Antibody variants against small ribosomal subunit protein uS4

An arginine on a helix is the most distinctive residue of this site on uS4, a protein of the small ribosomal subunit, here from Opisthokonta. Its side chain offers a partner both a positive charge to pair with and a long, flat-tipped surface to lie against. The binder is an antibody Fv, made of a heavy-chain and a light-chain variable domain. Every structure and binding outcome described here is computed, and none has been measured.

Target sequence: MTLSKMRRTARILLTLPENHPRRLLEGSAIMRRCHEYGFLDDEKDKLDYVLSLTVPDILERRLQTIVFRAGLAKSIHHARVLIQQRHIAVAKQIVTIPSFIVRVSSERHIAFADASPFGNGRPGRVKRVRRNATKKKTDGGDDE

Starting design: VH: EVTLKESGPALVKPTQTLTLTCTFSGFPFSKPGELIGWIRQPPGKALEWLANIWSNGRKNYNPSLKNRLTISKDTSKNQVVLTMTNMDPVDTATYYCARWDLPDGAVWGQGTMVTVSS VL: DIQMTQSPSSLSASVGDRVTITCLASEDIKGVLAWYQQKPGKAPKLLIYAADKLQSGVPSRFSGSGSGTDYTLTISSLQPEDFATYYCQQFDTDVDTFGGGTKVEIK

Modelled complex:
């Protein structure tokens, strides 16, 4: 599915009467997809809003962008690195494609992968080594 | 500091409509994956999910209660509103709003007790 | 709709005991599960998200495990402050479901 195809289809459907069977059926499908992927907020329920979609609107739904904006990464570049290095999972499935388009319902399922040294889950080999090298009262004193 | 506070009537008569307001602070409610939901708990019983609203306006409802529930947001007032129609004594419960966000997980309000009786 | 069966419904244990609570989903929830602690008169508090990720500020004696349909919360050494009711929650679908709860009593 591409932005160009969605916009072209919406333009064609908008030339049809509002009660036309094709407009009702295909229009509903486009709107459902745009809401499912979060390209449009759910209150934007007119087919006209599809014509206003831009490439940045699509790019905001990439896993790399969401990982960054959610605070799991310090930058978009850092998010790409984390994803490519298998540190990010969606519903426990590792996703290695930074441009993966995330459904709204999947956003709360994003987490660091089980084997990842990042986050506050089980430590990986690298995190375990560094923790041992700096251990003192800090672990026992809950200073972090 | 993220906080949520439920407000609404403590007593509602059967058949009336309940309106609950969740007033939140400490976040703009604009991040991907961010949602505010409503959960209730009858006295001595388990938690029951009612509805969610996402930062982008997407809504989800408990299917068994879908015809009775409406959720909305007004981000300019930092509020999420739940409306539940045709209240019955079995709907007597503590009603919570809660926020989900990726780095912080879930944060709950303190809850508000709603009693439904004549 | 996904059903969550939580067991046991209640248990009694001594300080220092290892306590295990189980949630079974009616279908695969892909590890999209949270655990909550609720003390009397208080709102639930998140302990574990994504089945096995410890929430910030939660003591390390709490741990979660499981996959597919079977999930477990473990308290490795029960403390007096762990008296509470525990709930699991799945949110793999657009319909969230809580388990029935497990009341943990000290002694």
């Amino acid at each position: 599915m591409t932005l160009s195809k969605m916009r072209r289809t919406a333009r064609i459907l908008l030339t049809l009467p509002e009660n036309h069977p094709r407009r009702l059926l295909e229009g509903s499908a486009i709107m459902r997809r745009c809401h499912e992927y979060g390209f449009l907020d759910d209150e934007k329920d007119k087919l006209d809003y599809v014509l206003s979609l831009t490439v940045p609107d699509i790019l905001e739904r990439r896993l790399q962008t969401i990982v960054f904006r959610a605070g799991l990464a310090k930058s978009i570049h850092h998010a790409r690195v984390l994803i490519q290095q298998r540190h990010i999972a969606v519903a426990k499935q590792i996703v290695t494609i930074p441009s993966f388009i995330v459904r709204v319902s999947s956003e709360r399922h994003i987490a660091f992968a089980d084997a990842s040294p990042f986050g506050n889950g089980r430590p990986g080999r690298v995190k375990r080594v560094r923790r041992n090298a700096t251990k003192k009262k800090t672990d026992g004193g809950d200073d972090e | 500091e993220v906080t949520l506070k439920e407000s609404g009537p403590a007593l509602v008569k059967p058949t009336q409509t309940l309106t609950l307001t969740c007033t939140f602070s400490g976040f703009p409610f604009s991040k991907p994956g961010e949602l505010i939901g409503w959960i209730r708990q009858p006295p001595g019983k388990a938690l029951e999910w009612l509805a969610n609203i996402w930062s982008n306006g997407r809504k989800n409802y408990n299917p068994s209660l879908k015809n009775r529930l409406t959720i909305s947001k007004d981000t300019s007032k930092n509020q999420v509103v739940l409306t539940m129609t045709n209240m019955d004594p079995v709907d007597t419960a503590t009603y919570y709003c809660a926020r989900w966000d990726l780095p912080d997980g879930a944060v709950w309000g303190q809850g508000t007790m709603v009693t439904v009786s004549s | 709709d996904i059903q969550m069966t939580q067991s046991p419904s209640s248990l009694s244990a001594s300080v220092g005991d290892r306590v295990t609570i189980t949630c079974l989903a009616s279908e695969d929830i892909k590890g999209v599960l949270a655990w909550y602690q609720q003390k009397p008169g208080k709102a639930p508090k998140l302990l574990i998200y994504a089945a096995d990720k410890l929430q910030s500020g939660v003591p390390s004696r709490f741990s979660g495990s499981g996959s597919g349909t079977d999930y477990t919360l473990t308290i490795s050494s029960l403390q007096p402050e762990d008296f509470a009711t525990y709930y699991c929650q799945q949110f793999d679908t657009d319909v969230d479901t809580f388990g029935g709860g497990t009341k943990v009593e000290i002694k």

Residues are numbered sequentially along each chain, not by an antibody convention. In the starting model, target Arg108 lies among heavy-chain Leu35, Trp54 and Trp100 and light-chain Phe91, and forms a salt bridge with light-chain Asp96. Heavy-chain loops also cover target Ile66, Arg69 and Ala70, while the light chain meets target Ala91, Lys92, His109, Phe112 and Asp114.

1. The short version for phenylalanine in place of heavy-chain Leu35 and isoleucine in place of heavy-chain Leu102: binding is predicted to be worse than at the start. Leu35, in CDR-H1, rests against target Arg108, and Leu102, in CDR-H3, against target Ala70 and Ile110. The variant cannot be placed reliably on the target, so its contacts are unknown. Both replacements remain hydrophobic, which suggests that shape matters at one or both positions. The starting design is kept.

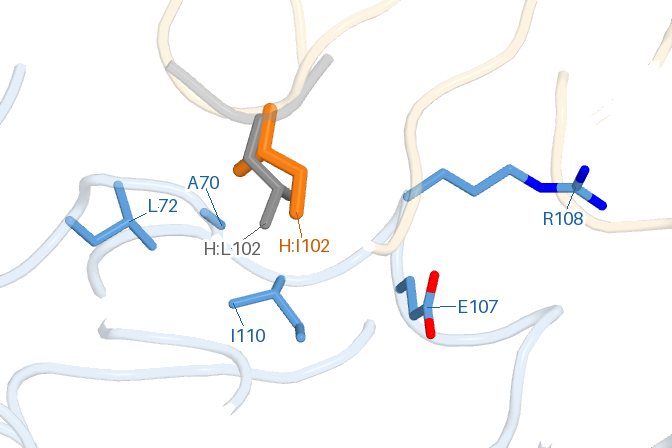
Isoleucine (orange) in place of heavy-chain Leu102 (gray), with target residues including Ala70, Arg108 and Ile110 in blue. These views use one predicted model apiece and draw its polar contacts as dashes; some don't hold up in repeat predictions, and the text doesn't count them.

2. Leucine in place of heavy-chain Trp54, with lysine in place of light-chain Asp94, gives what is predicted to be a far worse binder. Trp54, in CDR-H2, spreads over target Val104, Ser105 and Arg108, whereas Asp94, in CDR-L3, only grazes target Ser105. No dependable complex emerges for the variant. Losing the broad indole ring is a plausible cause, but the charge reversal may contribute, and neither replacement is retained.

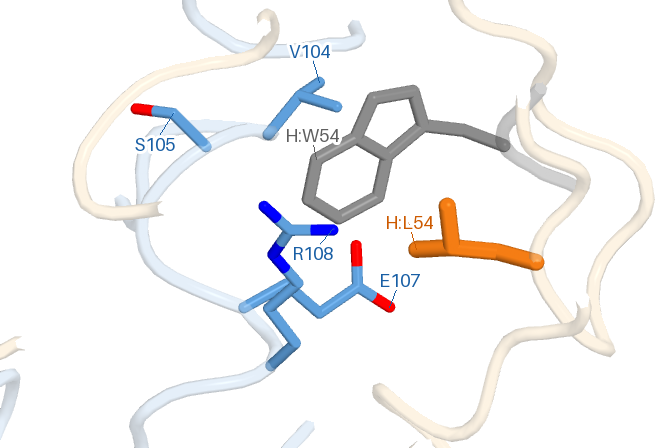
Leucine in place of heavy-chain Trp54, with target Val104, Ser105, Glu107 and Arg108.

3. For tyrosine in place of heavy-chain Gly33, the computed binding verdict is strongly unfavorable. This CDR-H1 glycine hydrogen-bonds through its backbone to target Glu107, and with tyrosine the binding arrangement becomes uncertain. Glycine allows close approaches and backbone angles that other residues resist, so a bulky ring may crowd the target or distort the loop. Glycine stays.

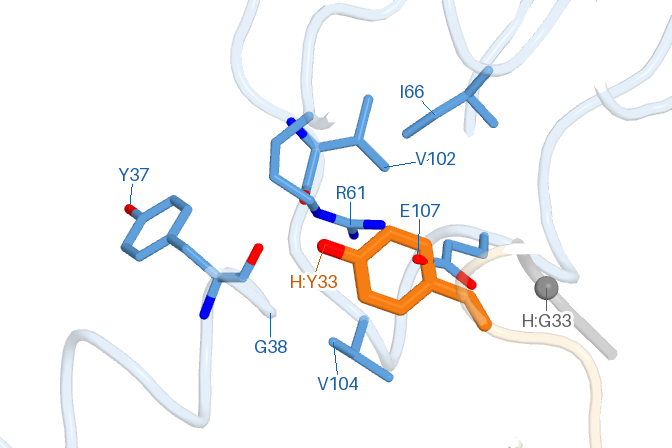
Tyrosine in place of heavy-chain Gly33, laid onto the earlier design's pose, with target residues including Ile66, Val104 and Glu107.

4. Judged against the best design so far, glutamine in place of heavy-chain Trp100 confers greatly diminished predicted binding. The CDR-H3 tryptophan lies against target Arg108, while the glutamine variant has no well-defined position on the target. An aromatic face suits arginine through stacking and cation–π attraction, which a smaller polar amide probably cannot match. The replacement is dropped.

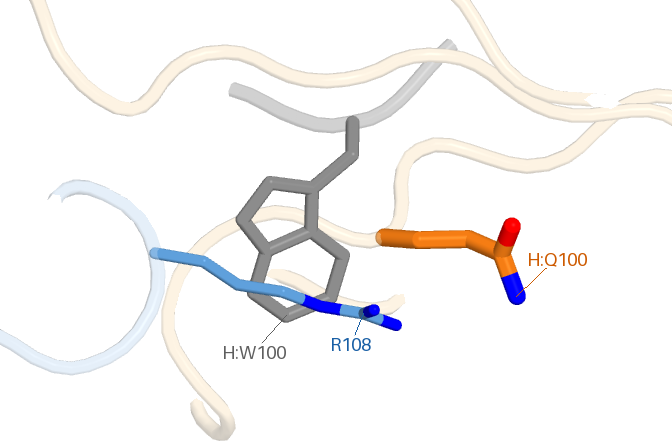
Glutamine in place of heavy-chain Trp100, with target Arg108.

5. Between the best design so far and one with glutamate in place of both heavy-chain Asn52 and light-chain Thr93, the better predicted binder is the former, by a wide margin. Asn52 in CDR-H2 and Thr93 in CDR-L3 each lie at the fringe of target Arg108, and the glutamates' contacts cannot be assigned. That arginine already pairs with light-chain Asp96, so further acids may bring repulsion or shed water without compensation. Their effects cannot be separated, and both are set aside.

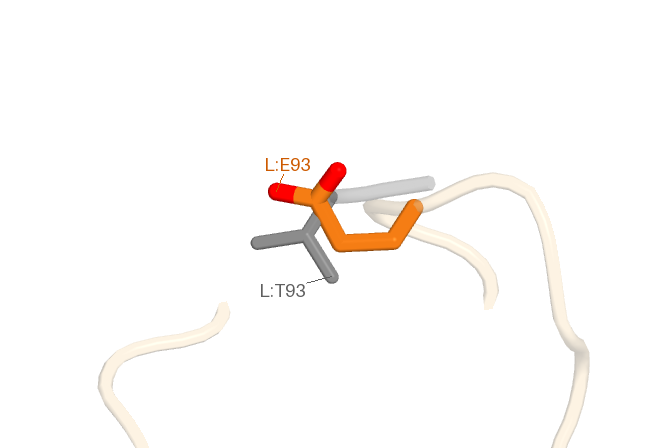
Glutamate in place of light-chain Thr93, with no target residue near enough to be drawn.

6. With valine in place of light-chain Lys30, the binder is expected to grip the target far less well. The CDR-L1 lysine leans on Ala91 in a target loop, and the variant yields no trustworthy complex. Short, β-branched valine may lack the reach or alter the CDR's shape, although so modest a contact hardly explains the size of the loss. Lysine is kept.

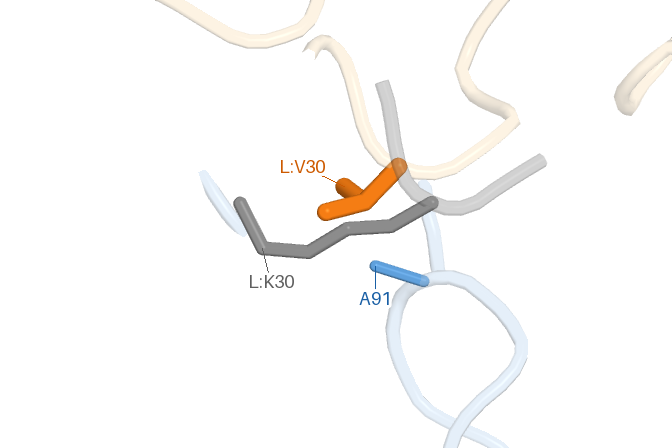
Valine in place of light-chain Lys30, with target Ala91.

7. The short version for lysine in place of heavy-chain Gly33: much worse predicted binding. A positive charge might seem to suit target Glu107, the partner of the glycine backbone, yet the variant finds no convincing fit. As with tyrosine, the likely difficulty is accommodating a side chain here, and glycine remains.

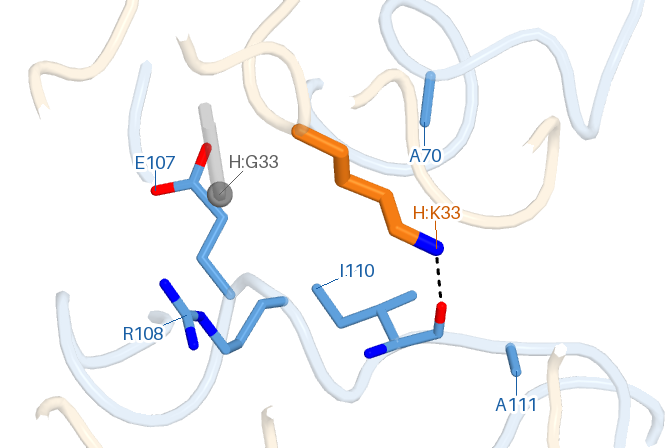
Lysine in place of heavy-chain Gly33, with target residues including Ala70, Glu107 and Arg108.

8. Aspartate in place of heavy-chain Asn52 gives what is modelled as a far worse binder. Asparagine only brushes target Arg108, and where the aspartate would sit is unresolved. The two side chains are nearly the same size, so the negative charge is the likely liability, a reading that also fits the glutamate in design 5. The starting design is still the best so far.

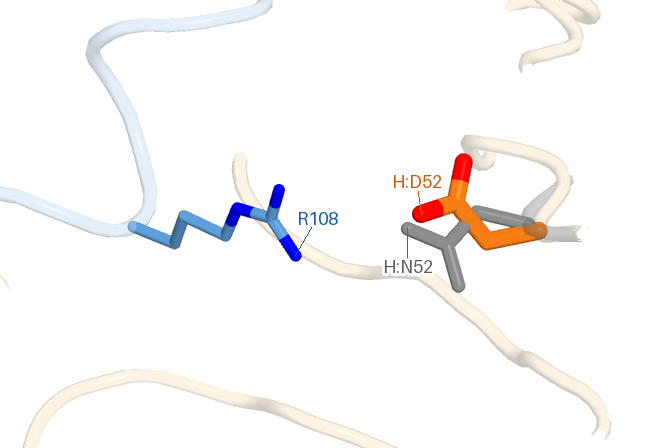
Aspartate in place of heavy-chain Asn52, laid onto the earlier design's pose, with target Arg108.

9. For phenylalanine in place of light-chain Asp92, the computed binding verdict is favorable. The CDR-L3 aspartate scarcely reaches target His109, whereas phenylalanine packs against it and also hydrogen-bonds to it through the binder's backbone. An aromatic ring probably complements the histidine better than a small, hydrated carboxylate does. Heavy-chain Trp100 loses its packing with target Arg108 in this model, but the balance is positive and Phe92 is carried forward.

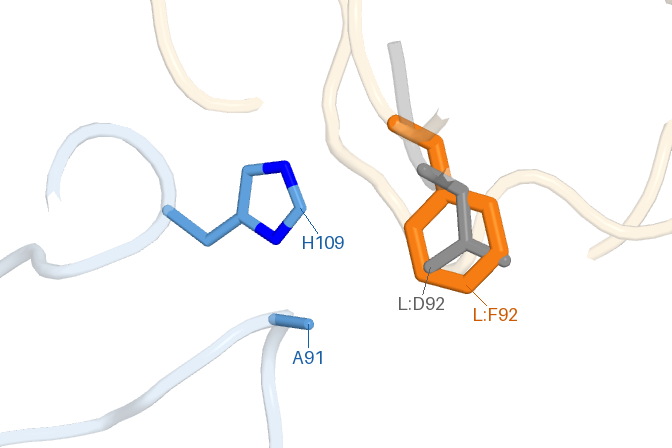
Phenylalanine in place of light-chain Asp92, with target Ala91 and His109.

10. Judged against the best design so far, asparagine in place of heavy-chain Gly33 confers sharply diminished predicted binding. The glycine's backbone hydrogen bond to target Glu107 gives way to an interface too uncertain to describe. Aromatic, charged and small polar replacements all fare badly, which suggests that this position needs glycine's small size or backbone freedom. Asparagine is discarded.

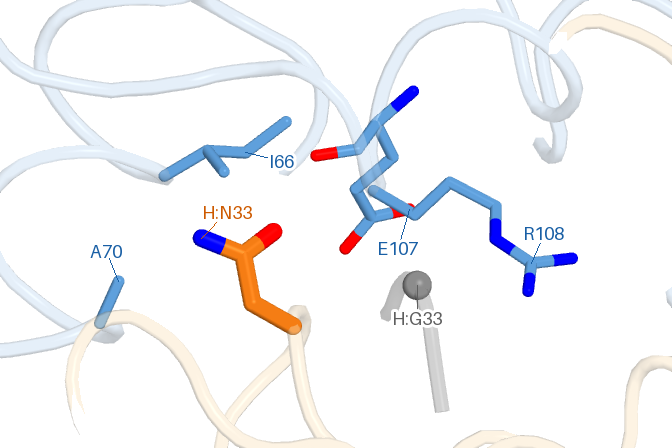
Asparagine in place of heavy-chain Gly33, with target Ile66, Ala70, Glu107 and Arg108.

11. Between the best design so far and one with leucine in place of light-chain Tyr49 and tyrosine in place of light-chain Phe91, the better predicted binder is the latter. Framework Tyr49 skims target Gly119, while leucine makes no lasting contact. In CDR-L3, Tyr91 keeps phenylalanine's packing against target Arg108 and its backbone hydrogen bond to target His109. Elsewhere, heavy-chain Pro32 gains contact with target Ala70, and heavy-chain Trp100 returns to target Arg108. The benefit may therefore be an indirect settling of the interface. Neither replacement can be credited alone, and both are carried forward.

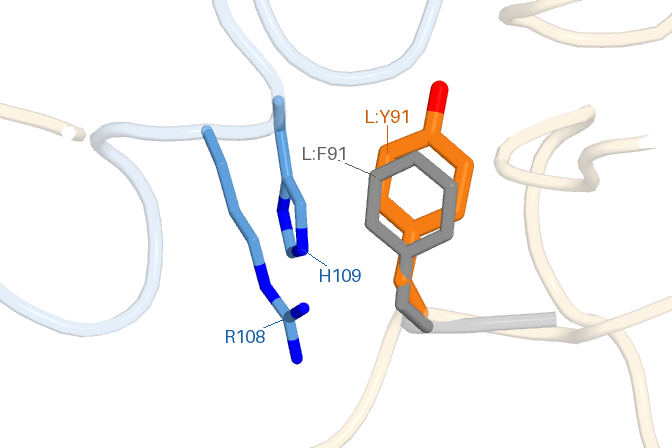
Tyrosine in place of light-chain Phe91, with target Arg108 and His109.

12. With tyrosine in place of light-chain Lys30, the binder is expected to grip the target about as well as before. By now the lysine makes only glancing contact with target Ala91 and Lys92, and tyrosine does the same. Positive charge thus seems dispensable here. Valine's poor showing may reflect its branching, though it arises in a different background. Lysine stays.

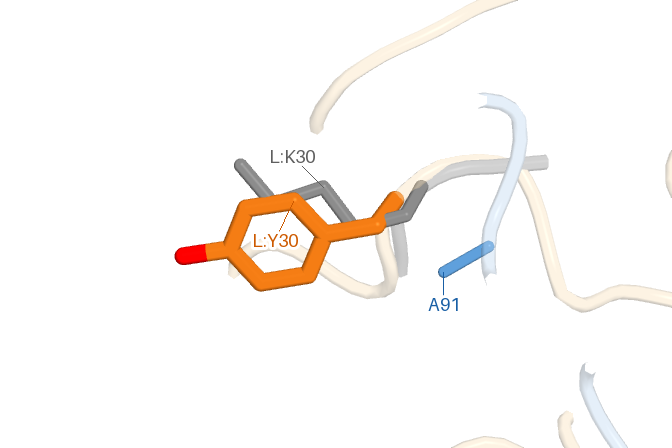
Tyrosine in place of light-chain Lys30, with target Ala91.

13. The short version for alanine in place of heavy-chain Pro32 and phenylalanine in place of light-chain Tyr91: worse predicted binding. The CDR-H1 proline covers target Ile66, Arg69 and Ala70. Alanine keeps the last two and adds a hydrogen bond between its backbone and that of Arg69, but gives up Ile66. Heavy-chain Leu102 also parts from target Ile110, while light-chain position 91 keeps its contacts. Reduced hydrophobic packing could explain the decline, but so could the missing tyrosine hydroxyl, and neither replacement is adopted.

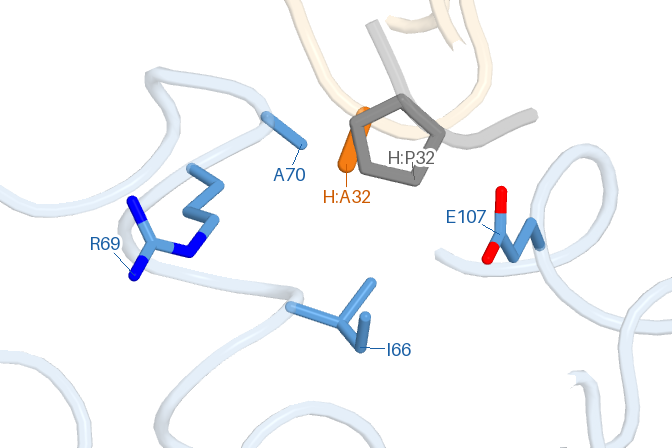
Alanine in place of heavy-chain Pro32, with target Ile66, Arg69, Ala70 and Glu107.

14. Leucine in place of heavy-chain Pro103 gives what is predicted to be a better binder. The CDR-H3 proline just reaches target Ala70, whereas leucine extends to target Gly71, Leu72 and Phe112 as well. All these contacts are faint, so they explain the gain only in part. A longer nonpolar side chain may cover this largely hydrophobic patch better, or removing proline may relax the loop. Leucine is retained.

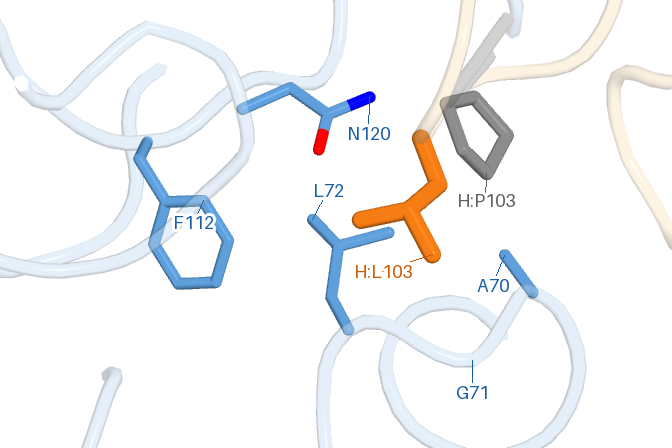
Leucine in place of heavy-chain Pro103, with target Ala70, Gly71, Leu72, Phe112 and Asn120.

Design 14 is the best overall, with a confidently modelled interface and far better predicted binding than the start. It carries leucine in place of heavy-chain Pro103 and, in the light chain, leucine in place of Tyr49, tyrosine in place of Phe91 and phenylalanine in place of Asp92.

Final design: VH: EVTLKESGPALVKPTQTLTLTCTFSGFPFSKPGELIGWIRQPPGKALEWLANIWSNGRKNYNPSLKNRLTISKDTSKNQVVLTMTNMDPVDTATYYCARWDLLDGAVWGQGTMVTVSS VL: DIQMTQSPSSLSASVGDRVTITCLASEDIKGVLAWYQQKPGKAPKLLILAADKLQSGVPSRFSGSGSGTDYTLTISSLQPEDFATYYCQQYFTDVDTFGGGTKVEIK

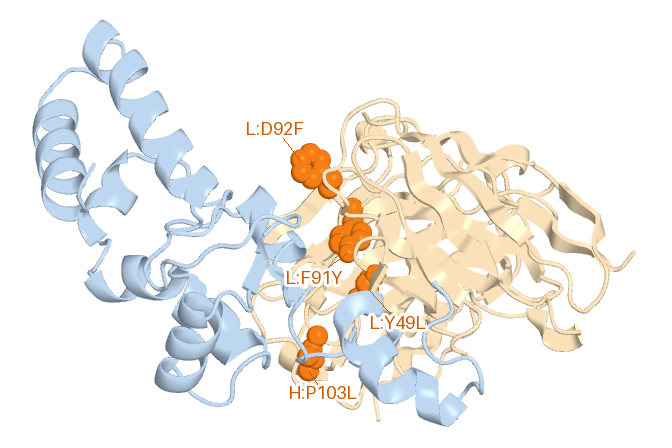
The whole final complex, with the target in pale blue, the binder in pale orange and the side chains that differ from the start as orange spheres.

The predictions favor a binder that surrounds target Arg108 with aromatic and hydrophobic side chains, namely heavy-chain Leu35, Trp54, Trp100 and Leu102 and light-chain Tyr91, and answers its charge with light-chain Asp96. They favor glycine at heavy-chain 33 beside target Glu107, an aromatic ring at light-chain 92 against target His109, and nonpolar cover around target Ala70 from heavy-chain Pro32, Leu102 and Leu103. The final model also pairs light-chain Asp52 with target Lys92, light-chain Lys53 with target Asp114 and heavy-chain Lys59 with target Glu43, though no variant tests these salt bridges.

The predictions argue against replacing heavy-chain Gly33, exchanging heavy-chain Trp100 for a smaller polar residue, and placing an acid at heavy-chain 52 or valine at light-chain 30. Less certainly, because the evidence comes from paired replacements, they discourage shrinking heavy-chain Pro32 or Trp54 and reshaping the leucines beside the target's arginine.